# Mutating an antibody Fv against a phage tail assembly protein

The target is a phage tail assembly protein from Campylobacterales, or possibly one domain of it. The site is a surface of helices and loops that mixes hydrophobic side chains with acidic and other polar ones.

Target sequence: MARKAKVIKFEEPIIVGGKEIKEVSMRVPKGKDLKAVSHIVDTHERDMTMVSNLCDLNATMNDFDEMDGKELQQLKKELIVFLT

Starting Fv: VH: QVQLQESGAELMKPGASVKLSCKTSGYEFTGFLIEWLKQRPGHGLEWVGEIGPYNGIAKYNEKFKGRATFTADTSSNMAYMQLSSLTTEDSAIYYCARSKFLGFGDFDYWGQGTSVTVSS VL: DIVMTQSPSSLSVSAGEKVTLSCKSSQSLVSRFFGLNAVAWYQQKPGQAPKLLIYGASKLESGVPDRFTGSGSGTDFTLTISSVQAEDLAVYYCQNTYSYPYTFGAGTKLELK

A model of the two together, with the target as the first chain:
């Protein structure tokens, strides 16, 4: 019935703010979460900002640059599942 | 008309704590990070840290970690910075600012600044 | 911490002249994921808060006159004012926007003769 937060376990830890993160909990995106990023025109930036918010990462550009593509794709895939 | 309105000047003694406020209007408060900056007279700018009003998560410049505390109240669109164990080195103008994009470090709107003077 | 080094510390020019301000970072600020250089430029007029001019090294902030141009890549960045106006009297700061802590250069003071 109600969607639940999704625990996402990484094969390799991601590094955010100098800390290793082995898993995150992605909250269910709500209308307020979509509104919070609605000012971002570039879809790629908007989606990754929403990922950062829903997973409580507060990741910088450097953090995203250094993140392995597999873990980035894993995060984006889970967001898309919530939104489609 | 995005606006950030900061609290008034503070006169403090060493060892005390000060709490500065930043009232925001004209935009979706939870859609942007709130940044805190320090500028001493005749000096450049120093990033104190930031808070995400959306999730309440704060990040601090290591120089201020343990002394600076950020909070945000989404019901009133207010952000706060508390700075404890004040010394004369903390005398400065403190700004709140809005990040242009979440996580991108570009600060597109600034408050007018709050002067903090710490004297013995 | 990423050190942002600005030069010159001050500059005195006549109205209408072209001005180029330099900013150098202690490490590369290229973001390959976002396809930009993570540098911002700010103008601070006396008694005012800083104002964002340029972000992503070369993108002009809305409402900023197009006489302001940001350029450069990697570790070397410039802010160019194509024809300085009287209202451009200010201190100009560059900023690392790539990683924590977000650090600023010491500023370049622009004065008009």
């Amino acid at each position: 019935m109600a969607r639940k937060a999704k625990v996402i376990k990484f094969e390799e830890p991601i590094i955010v703010g100098g800390k290793e993160i082995k898993e995150v909990s992605m909250r269910v995106p709500k209308g307020k979460d979509l509104k919070a990023v609605s000012h971002i025109v570039d879809t790629h930036e908007r989606d990754m900002t929403m990922v950062s918010n829903l997973c409580d990462l507060n990741a910088t550009m450097n953090d995203f640059d250094e993140m392995d593509g597999k873990e980035l794709q894993q995060l984006k895939k889970e967001l898309i599942v919530f939104l489609t | 008309q995005v606006q950030l309105q900061e609290s008034g000047a503070e006169l403090m003694k060493p060892g005390a704590s000060v709490k500065l406020s930043c009232k925001t209007s004209g935009y979706e408060f939870t859609g942007f990070l709130i940044e805190w900056l320090k500028q001493r007279p005749g000096h450049g700018l120093e990033w104190v840290g930031e808070i995400g009003p959306y999730n309440g998560i704060a990040k601090y410049n290591e120089k201020f970690k343990g002394r600076a505390t950020f909070t945000a109240d989404t019901s009133s669109n207010m952000a706060y910075m508390q700075l404890s164990s004040l010394t004369t080195e903390d005398s400065a103008i403190y700004y709140c600012a809005r990040s242009k994009f979440l996580g991108f470090g570009d600060f597109d709107y600034w408050g007018q600044g709050t002067s903090v003077t710490v004297s013995s | 911490d990423i050190v942002m080094t600005q030069s010159p510390s001050s500059l005195s020019v006549s109205a209408g002249e072209k001005v180029t301000l330099s900013c150098k970072s202690s490490q590369s600020l290229v973001s390959r994921f976002f396809g930009l250089n993570a540098v911002a430029w700010y103008q601070q007029k006396p008694g005012q808060a800083p104002k964002l001019l340029i972000y992503g090294a070369s993108k002009l902030e809305s409402g900023v006159p197009d006489r302001f141009t940001g350029s450069g890549s990697g570790t070397d960045f410039t802010l160019t004012i194509s024809s300085v106006q009287a209202e451009d009297l200010a201190v100009y700061y560059c900023q690392n926007t790539y990683s924590y802590p977000y650090t600023f250069g010491a500023g370049t003071k622009l004065e008009l003769k």

Numbering is sequential along each chain. All structures and binding outcomes described here were computed, and none was measured.

In the starting model, light-chain F33 and F34 lay against a largely hydrophobic patch comprising target M48, M61, F64 and L72. Light-chain S31, R32, F33 and Y98 hydrogen-bonded to target D65, while heavy-chain CDR-H2 reached target D56 and N58. Each variant was made from the working design, the best so far, and compared with it.

## Heavy-chain Y54N and light-chain R32T

Combining heavy-chain Y54N with light-chain R32T left computed binding about the same. In CDR-H2, the tyrosine had packed against target D33 and N53 and hydrogen-bonded to D33, whereas the smaller asparagine bonded to target D56. In CDR-L1, threonine kept the arginine's backbone hydrogen bond to target D65. Heavy-chain contacts with target N58 were lost, so gains and losses may have cancelled. The starting Fv remained the working design.

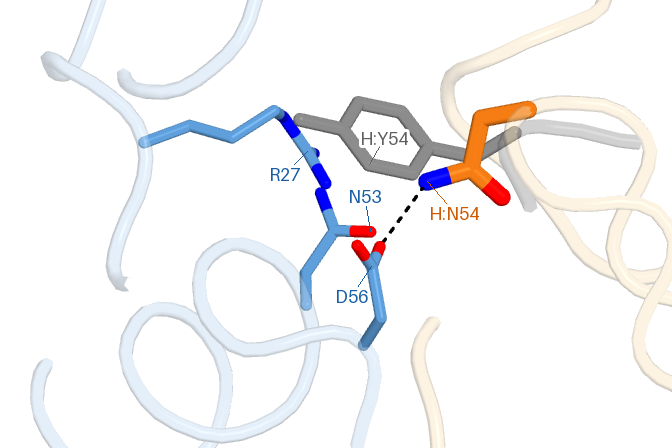
Heavy-chain Y54N near target R27, N53 and D56, with the old side chain in gray (overlaid on the new pose), the new one in orange and target residues in blue. Dashes in these pictures mark polar contacts in a single prediction; the text counts only contacts that most of the models share.

## Light-chain L36K

The light-chain L36K variant outperformed the starting Fv in silico. This CDR-L1 leucine had packed against target M61. Lysine preserved that contact and added a salt bridge to target E45. Its long hydrocarbon stem can stand in for leucine while its charged tip reaches a carboxylate, which probably explains the gain. L36K was carried forward.

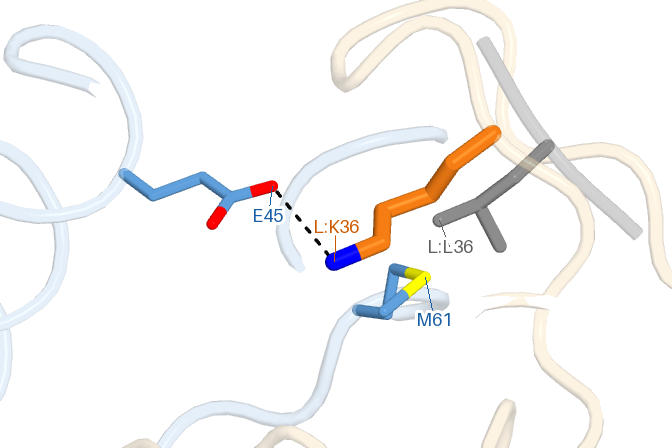
Light-chain L36K with target E45 and M61.

## Heavy-chain G103K

With heavy-chain G103K, computed binding went down. The CDR-H3 glycine had only grazed target A59, T60 and M61, and lysine merely brushed M61, finding no charged partner. Nearby, heavy-chain K100 lost its backbone hydrogen bond to target H39, suggesting that the long side chain disturbed the loop. Glycine was kept.

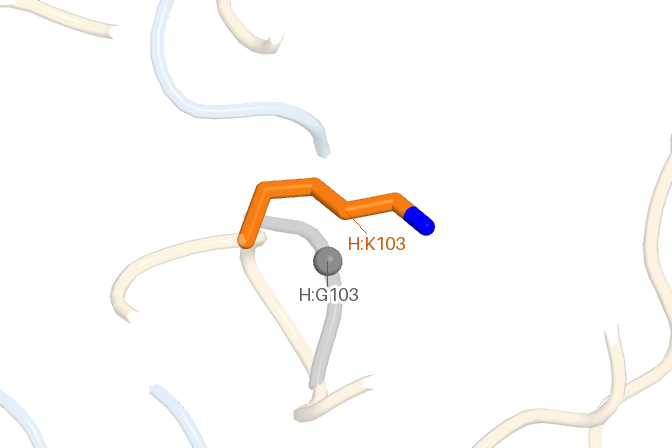
Heavy-chain G103K, with the old binder overlaid on the new pose and no target residue close enough to draw.

## Heavy-chain Y54N and light-chain A38G

Heavy-chain Y54N together with light-chain A38G raised computed binding. In the working design, the tyrosine packed against and hydrogen-bonded to target R27, which asparagine scarcely reached. Alanine and glycine in CDR-L1 both made only marginal contact with target M61. Heavy-chain F101 gained packing against target E45, while heavy-chain I57 and L102 lost some of theirs.

Smaller side chains may have let the loops settle differently, but the contacts offer no clear explanation. Neither mutation was tested alone, so the credit belongs to the pair. Both entered the working design.

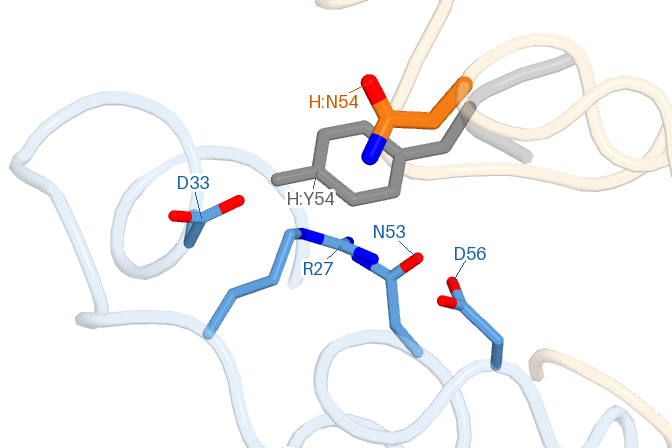
Heavy-chain Y54N with target R27, D33, N53 and D56.

## Heavy-chain G103S

Heavy-chain G103S underperformed in silico and was dropped. Serine formed a hydrogen bond to the backbone of target A59, where glycine had only skimmed the surface. However, heavy-chain E28 and F32 lost their packing against target K32 and A36. Since lysine had also lowered computed binding, this position may depend on glycine's small size or backbone freedom.

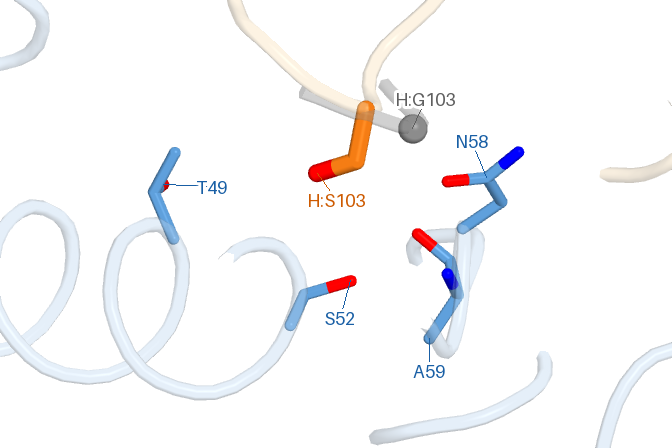
Heavy-chain G103S with target T49, S52, N58 and A59.

## Heavy-chain F101P

Computed binding fell sharply with heavy-chain F101P. The CDR-H3 phenylalanine had packed against target I40 and E45, whereas proline lay against target H39. The backbone hydrogen bond from heavy-chain K100 to that histidine also disappeared. Proline removes the aromatic surface and restricts the backbone, and either effect could have contributed. Phenylalanine stayed.

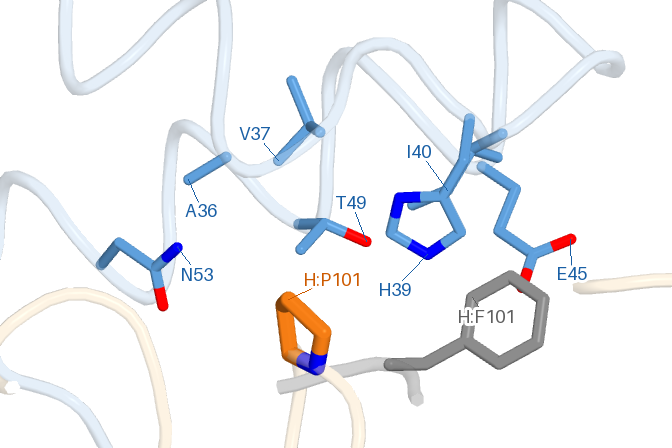
Heavy-chain F101P among target A36, V37, H39, I40, E45, T49 and N53.

## Heavy-chain G52N

The heavy-chain G52N variant underperformed the working design in silico. This CDR-H2 glycine had no steady target contact, and asparagine only brushed target N53 and N58. Heavy-chain L102 lost contact with target S52 and gained it with T49. The added side chain may have shifted the loops for little return, and it was not retained.

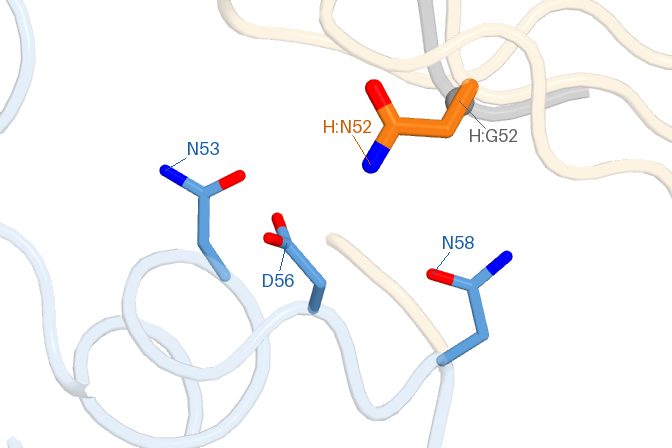
Heavy-chain G52N with target N53, D56 and N58.

## Light-chain R32V

Light-chain R32V lowered computed binding and was set aside. Valine made the same backbone hydrogen bond to target D65 as arginine, so the direct contacts do not explain the decline. A positive charge near an acidic surface could help, although the earlier variant containing threonine had held level without it.

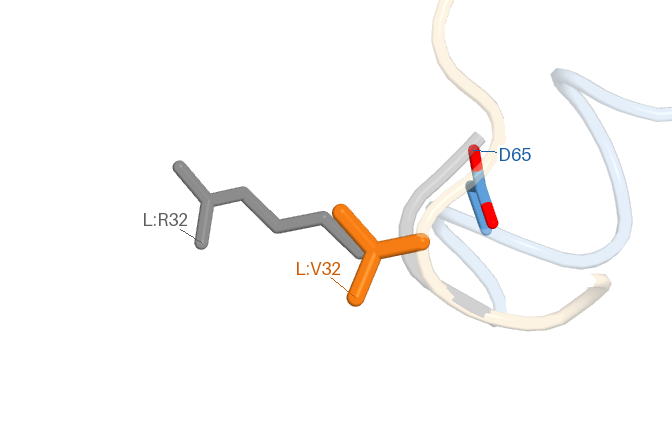
Light-chain R32V beside target D65.

## Heavy-chain L102G and G103S

When heavy-chain L102G and G103S were combined, computed binding went down. Leucine had packed against target S52 and N53, and glycine offered no steady replacement. The serine just grazed target T49. Losing the leucine's surface plausibly hurt, but G103S had already underperformed alone, so the cost of L102G is uncertain. Neither was kept.

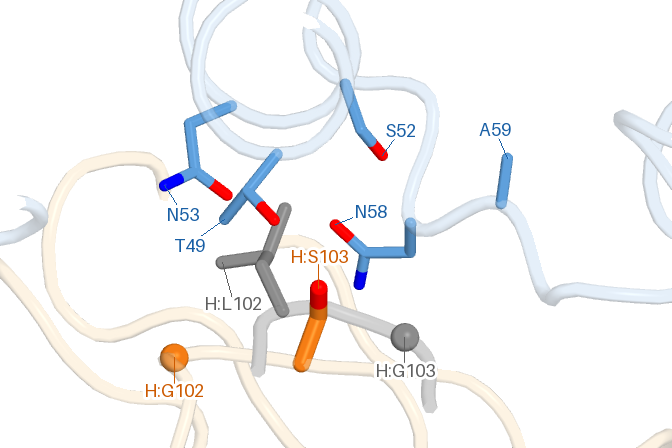
Heavy-chain L102G and G103S with target T49, S52, N53, N58 and A59.

## Heavy-chain K100D

Heavy-chain K100D performed on a par with the working design in silico. The CDR-H3 lysine had bonded to target H39 through its backbone, and aspartate also hydrogen-bonded to that histidine. CDR-H2 gained contacts with target D56 and N58 while CDR-H3 lost some packing. The tolerated charge reversal suggests that a positive charge was not essential here. Lysine remained.

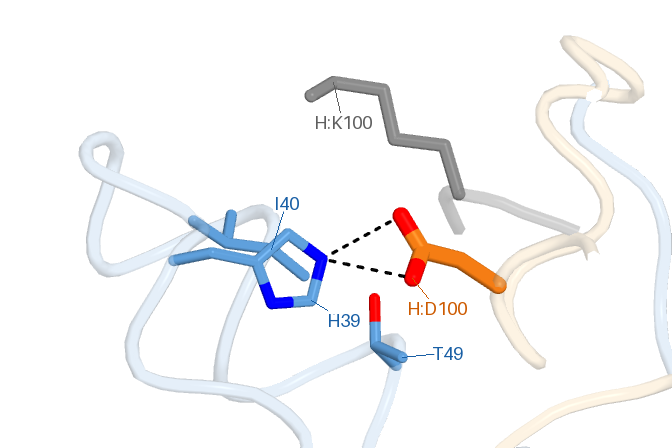
Heavy-chain K100D with target H39, I40 and T49.

## Light-chain S99D

Computed binding was essentially unchanged by light-chain S99D. Like the CDR-L3 serine, aspartate packed against target N62, and it added hydrogen bonds to target T60 and N62. It also brought a negative charge close to target D63, where repulsion may have offset the new bonds. The mutation was not adopted.

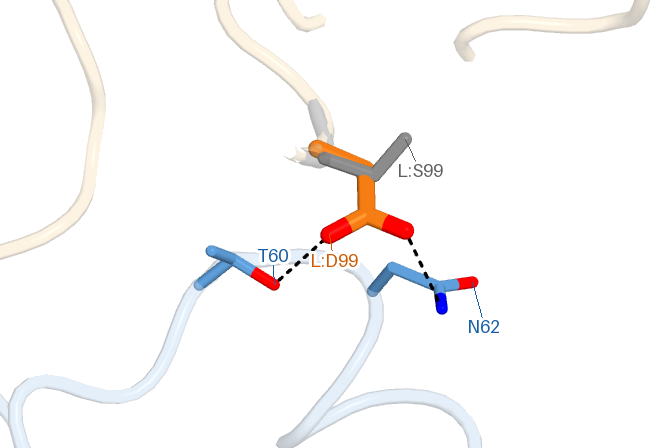
Light-chain S99D with target T60 and N62.

## Heavy-chain E28T and light-chain S99Y

Pairing heavy-chain E28T with light-chain S99Y sent computed binding far down. The CDR-H1 glutamate had packed against target K32 and A36, but the shorter, uncharged threonine made no steady contact. Tyrosine packed against target N62, as serine had, and light-chain K36 lost its packing against target E45. Either the loss of the glutamate's reach and charge or the tyrosine's bulk could be responsible. Both mutations were discarded.

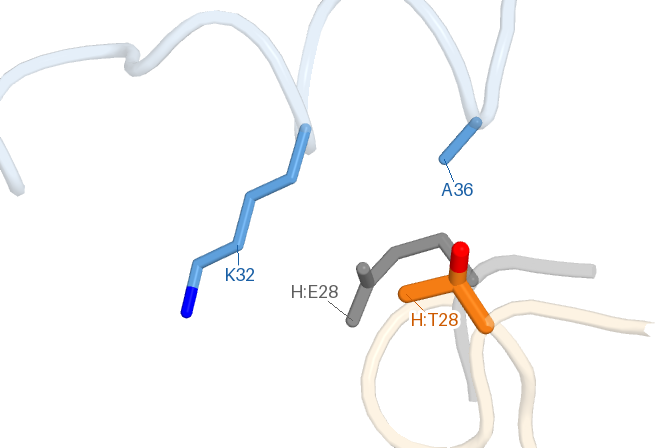
Heavy-chain E28T with target K32 and A36.

## Heavy-chain G52N and light-chain S99Y

The variant with heavy-chain G52N and light-chain S99Y underperformed in silico. This time the asparagine hydrogen-bonded to target N58, which glycine had not done, while tyrosine again only reproduced serine's packing against target N62. G52N had lowered computed binding alone, so the tyrosine's share is unclear. The working design stood.

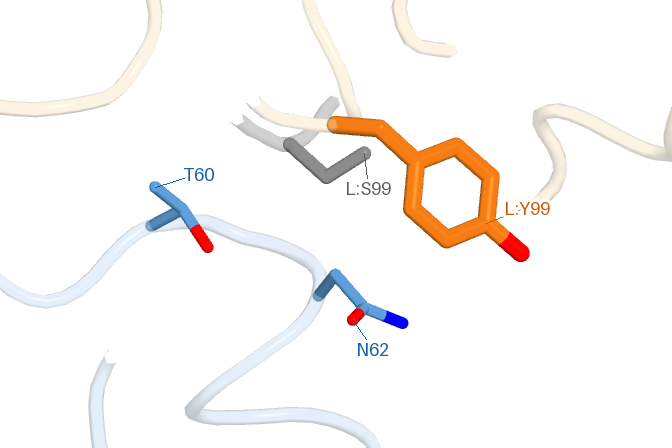
Light-chain S99Y with target T60 and N62.

## Light-chain Y98H

Computed binding dropped with light-chain Y98H. Histidine preserved this CDR-L3 position's packing against target M61 and N62 and its backbone-to-backbone bond with N62. It lost the tyrosine's side-chain hydrogen bonds to target N62 and D65, along with the packing against D65. The shorter ring probably could not reach as far as the phenolic hydroxyl. Tyrosine was retained.

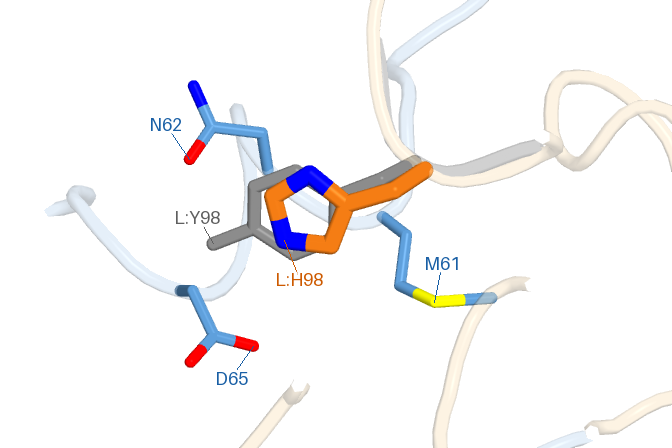
Light-chain Y98H with target M61, N62 and D65.

## Light-chain R32V and S99Y

Together, light-chain R32V and S99Y underperformed in silico and were left behind. Valine kept the backbone bond to target D65, and tyrosine kept the packing against target N62, so these contacts reveal no cause. R32V alone had given a similar decline, and tyrosine brought no evident rescue.

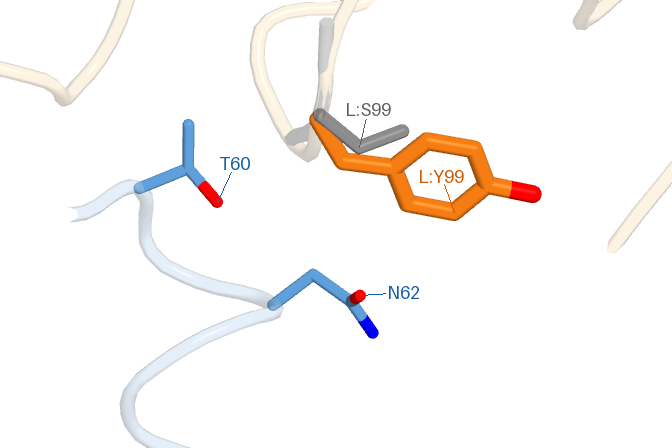
Light-chain S99Y, from the variant with R32V, beside target T60 and N62.

## Light-chain Y100H

The light-chain Y100H variant outperformed the working design in silico. Both rings packed against target T60 from CDR-L3, and heavy-chain K59 gained a hydrogen bond to the backbone of target N58. The smaller ring may have allowed a better fit against this target loop, although the same bond had appeared in the much poorer E28T and S99Y variant.

Packing between heavy-chain F101 and target E45 disappeared here, as it had in many declining and neutral variants, making it a poor guide to outcome. Y100H joined the working design.

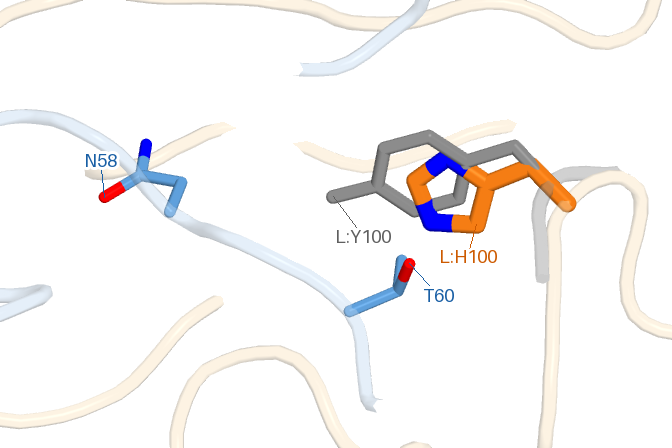
Light-chain Y100H with target N58 and T60.

## Heavy-chain G103S and F104Y

Heavy-chain G103S combined with F104Y reduced computed binding. The CDR-H3 phenylalanine had packed against target T60, M61 and F64, but tyrosine held only M61. Serine brushed more target residues than glycine without engaging any firmly. A hydroxyl may suit this hydrophobic patch poorly, though G103S could account for the decline by itself. Neither was carried forward.

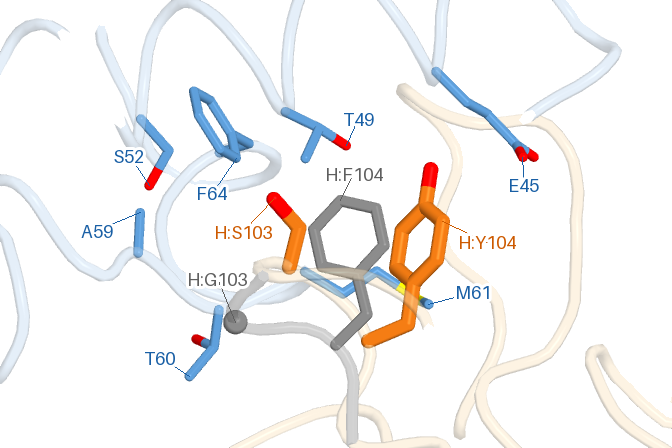
Heavy-chain F104Y and G103S with target E45, T49, S52, A59, T60, M61 and F64.

## Light-chain R32I and Y102N

With light-chain R32I and Y102N, computed binding held roughly steady. Isoleucine preserved the backbone bond to target D65. The CDR-L3 tyrosine had hardly touched target T60, and asparagine made no steady contact. Light-chain Y98 gained a backbone bond to target M61, while heavy-chain F104 lost packing against target F64, possibly an even trade. The working design was unchanged.

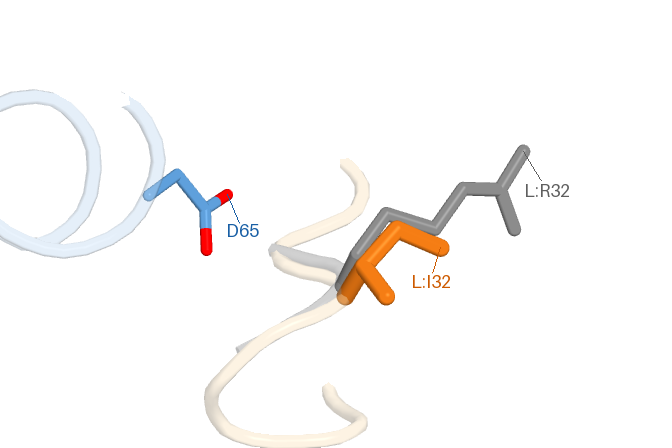
Light-chain R32I beside target D65.

## The resulting design

The best design carried heavy-chain Y54N and light-chain L36K, A38G and Y100H. It far outperformed the starting Fv in silico, and its interface was predicted with confidence.

Final Fv: VH: QVQLQESGAELMKPGASVKLSCKTSGYEFTGFLIEWLKQRPGHGLEWVGEIGPNNGIAKYNEKFKGRATFTADTSSNMAYMQLSSLTTEDSAIYYCARSKFLGFGDFDYWGQGTSVTVSS VL: DIVMTQSPSSLSVSAGEKVTLSCKSSQSLVSRFFGKNGVAWYQQKPGQAPKLLIYGASKLESGVPDRFTGSGSGTDFTLTISSVQAEDLAVYYCQNTYSHPYTFGAGTKLELK

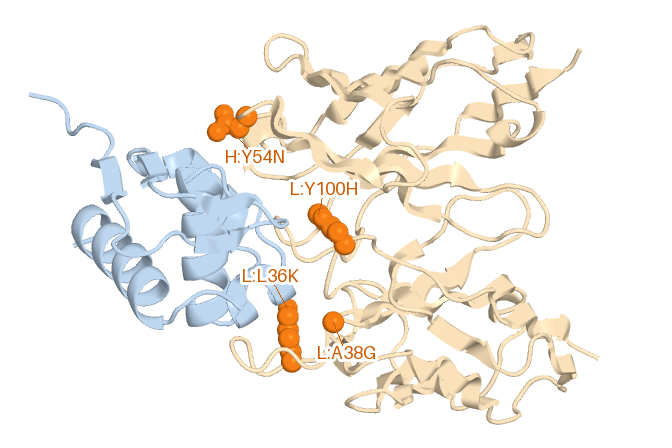
The whole final complex, with the target in pale blue, the binder in pale orange and the side chains that differ from the start as orange spheres.

## What this target wants from a binder

The predictions favor aromatic side chains over the patch around target M48, M61 and F64, supplied by light-chain F33 and F34 and heavy-chain F104. At its edge, they favor lysine at light-chain 36, which pairs with target E45 while packing against M61. Target N62 and D65 were served by tyrosine at light-chain 98, with further bonds to D65 from CDR-L1. Beside target T60, histidine was preferred to tyrosine at light-chain 100.

In the heavy chain, the models support keeping F101 against target I40, L102 against target S52 and N53, and E28 near target K32, although the latter two were only changed alongside other mutations. Asparagine at heavy-chain 54 and glycine at light-chain 38 were favored as a pair.

The predictions argue against replacing the glycines at heavy-chain 52 and 103, putting proline at heavy-chain 101, or placing valine at light-chain 32. Tyrosine at light-chain 99 appeared only in underperforming variants, though never alone. An extra hydrogen bond was not reliably a computed gain, particularly when it came at the expense of a glycine or brought like charges together.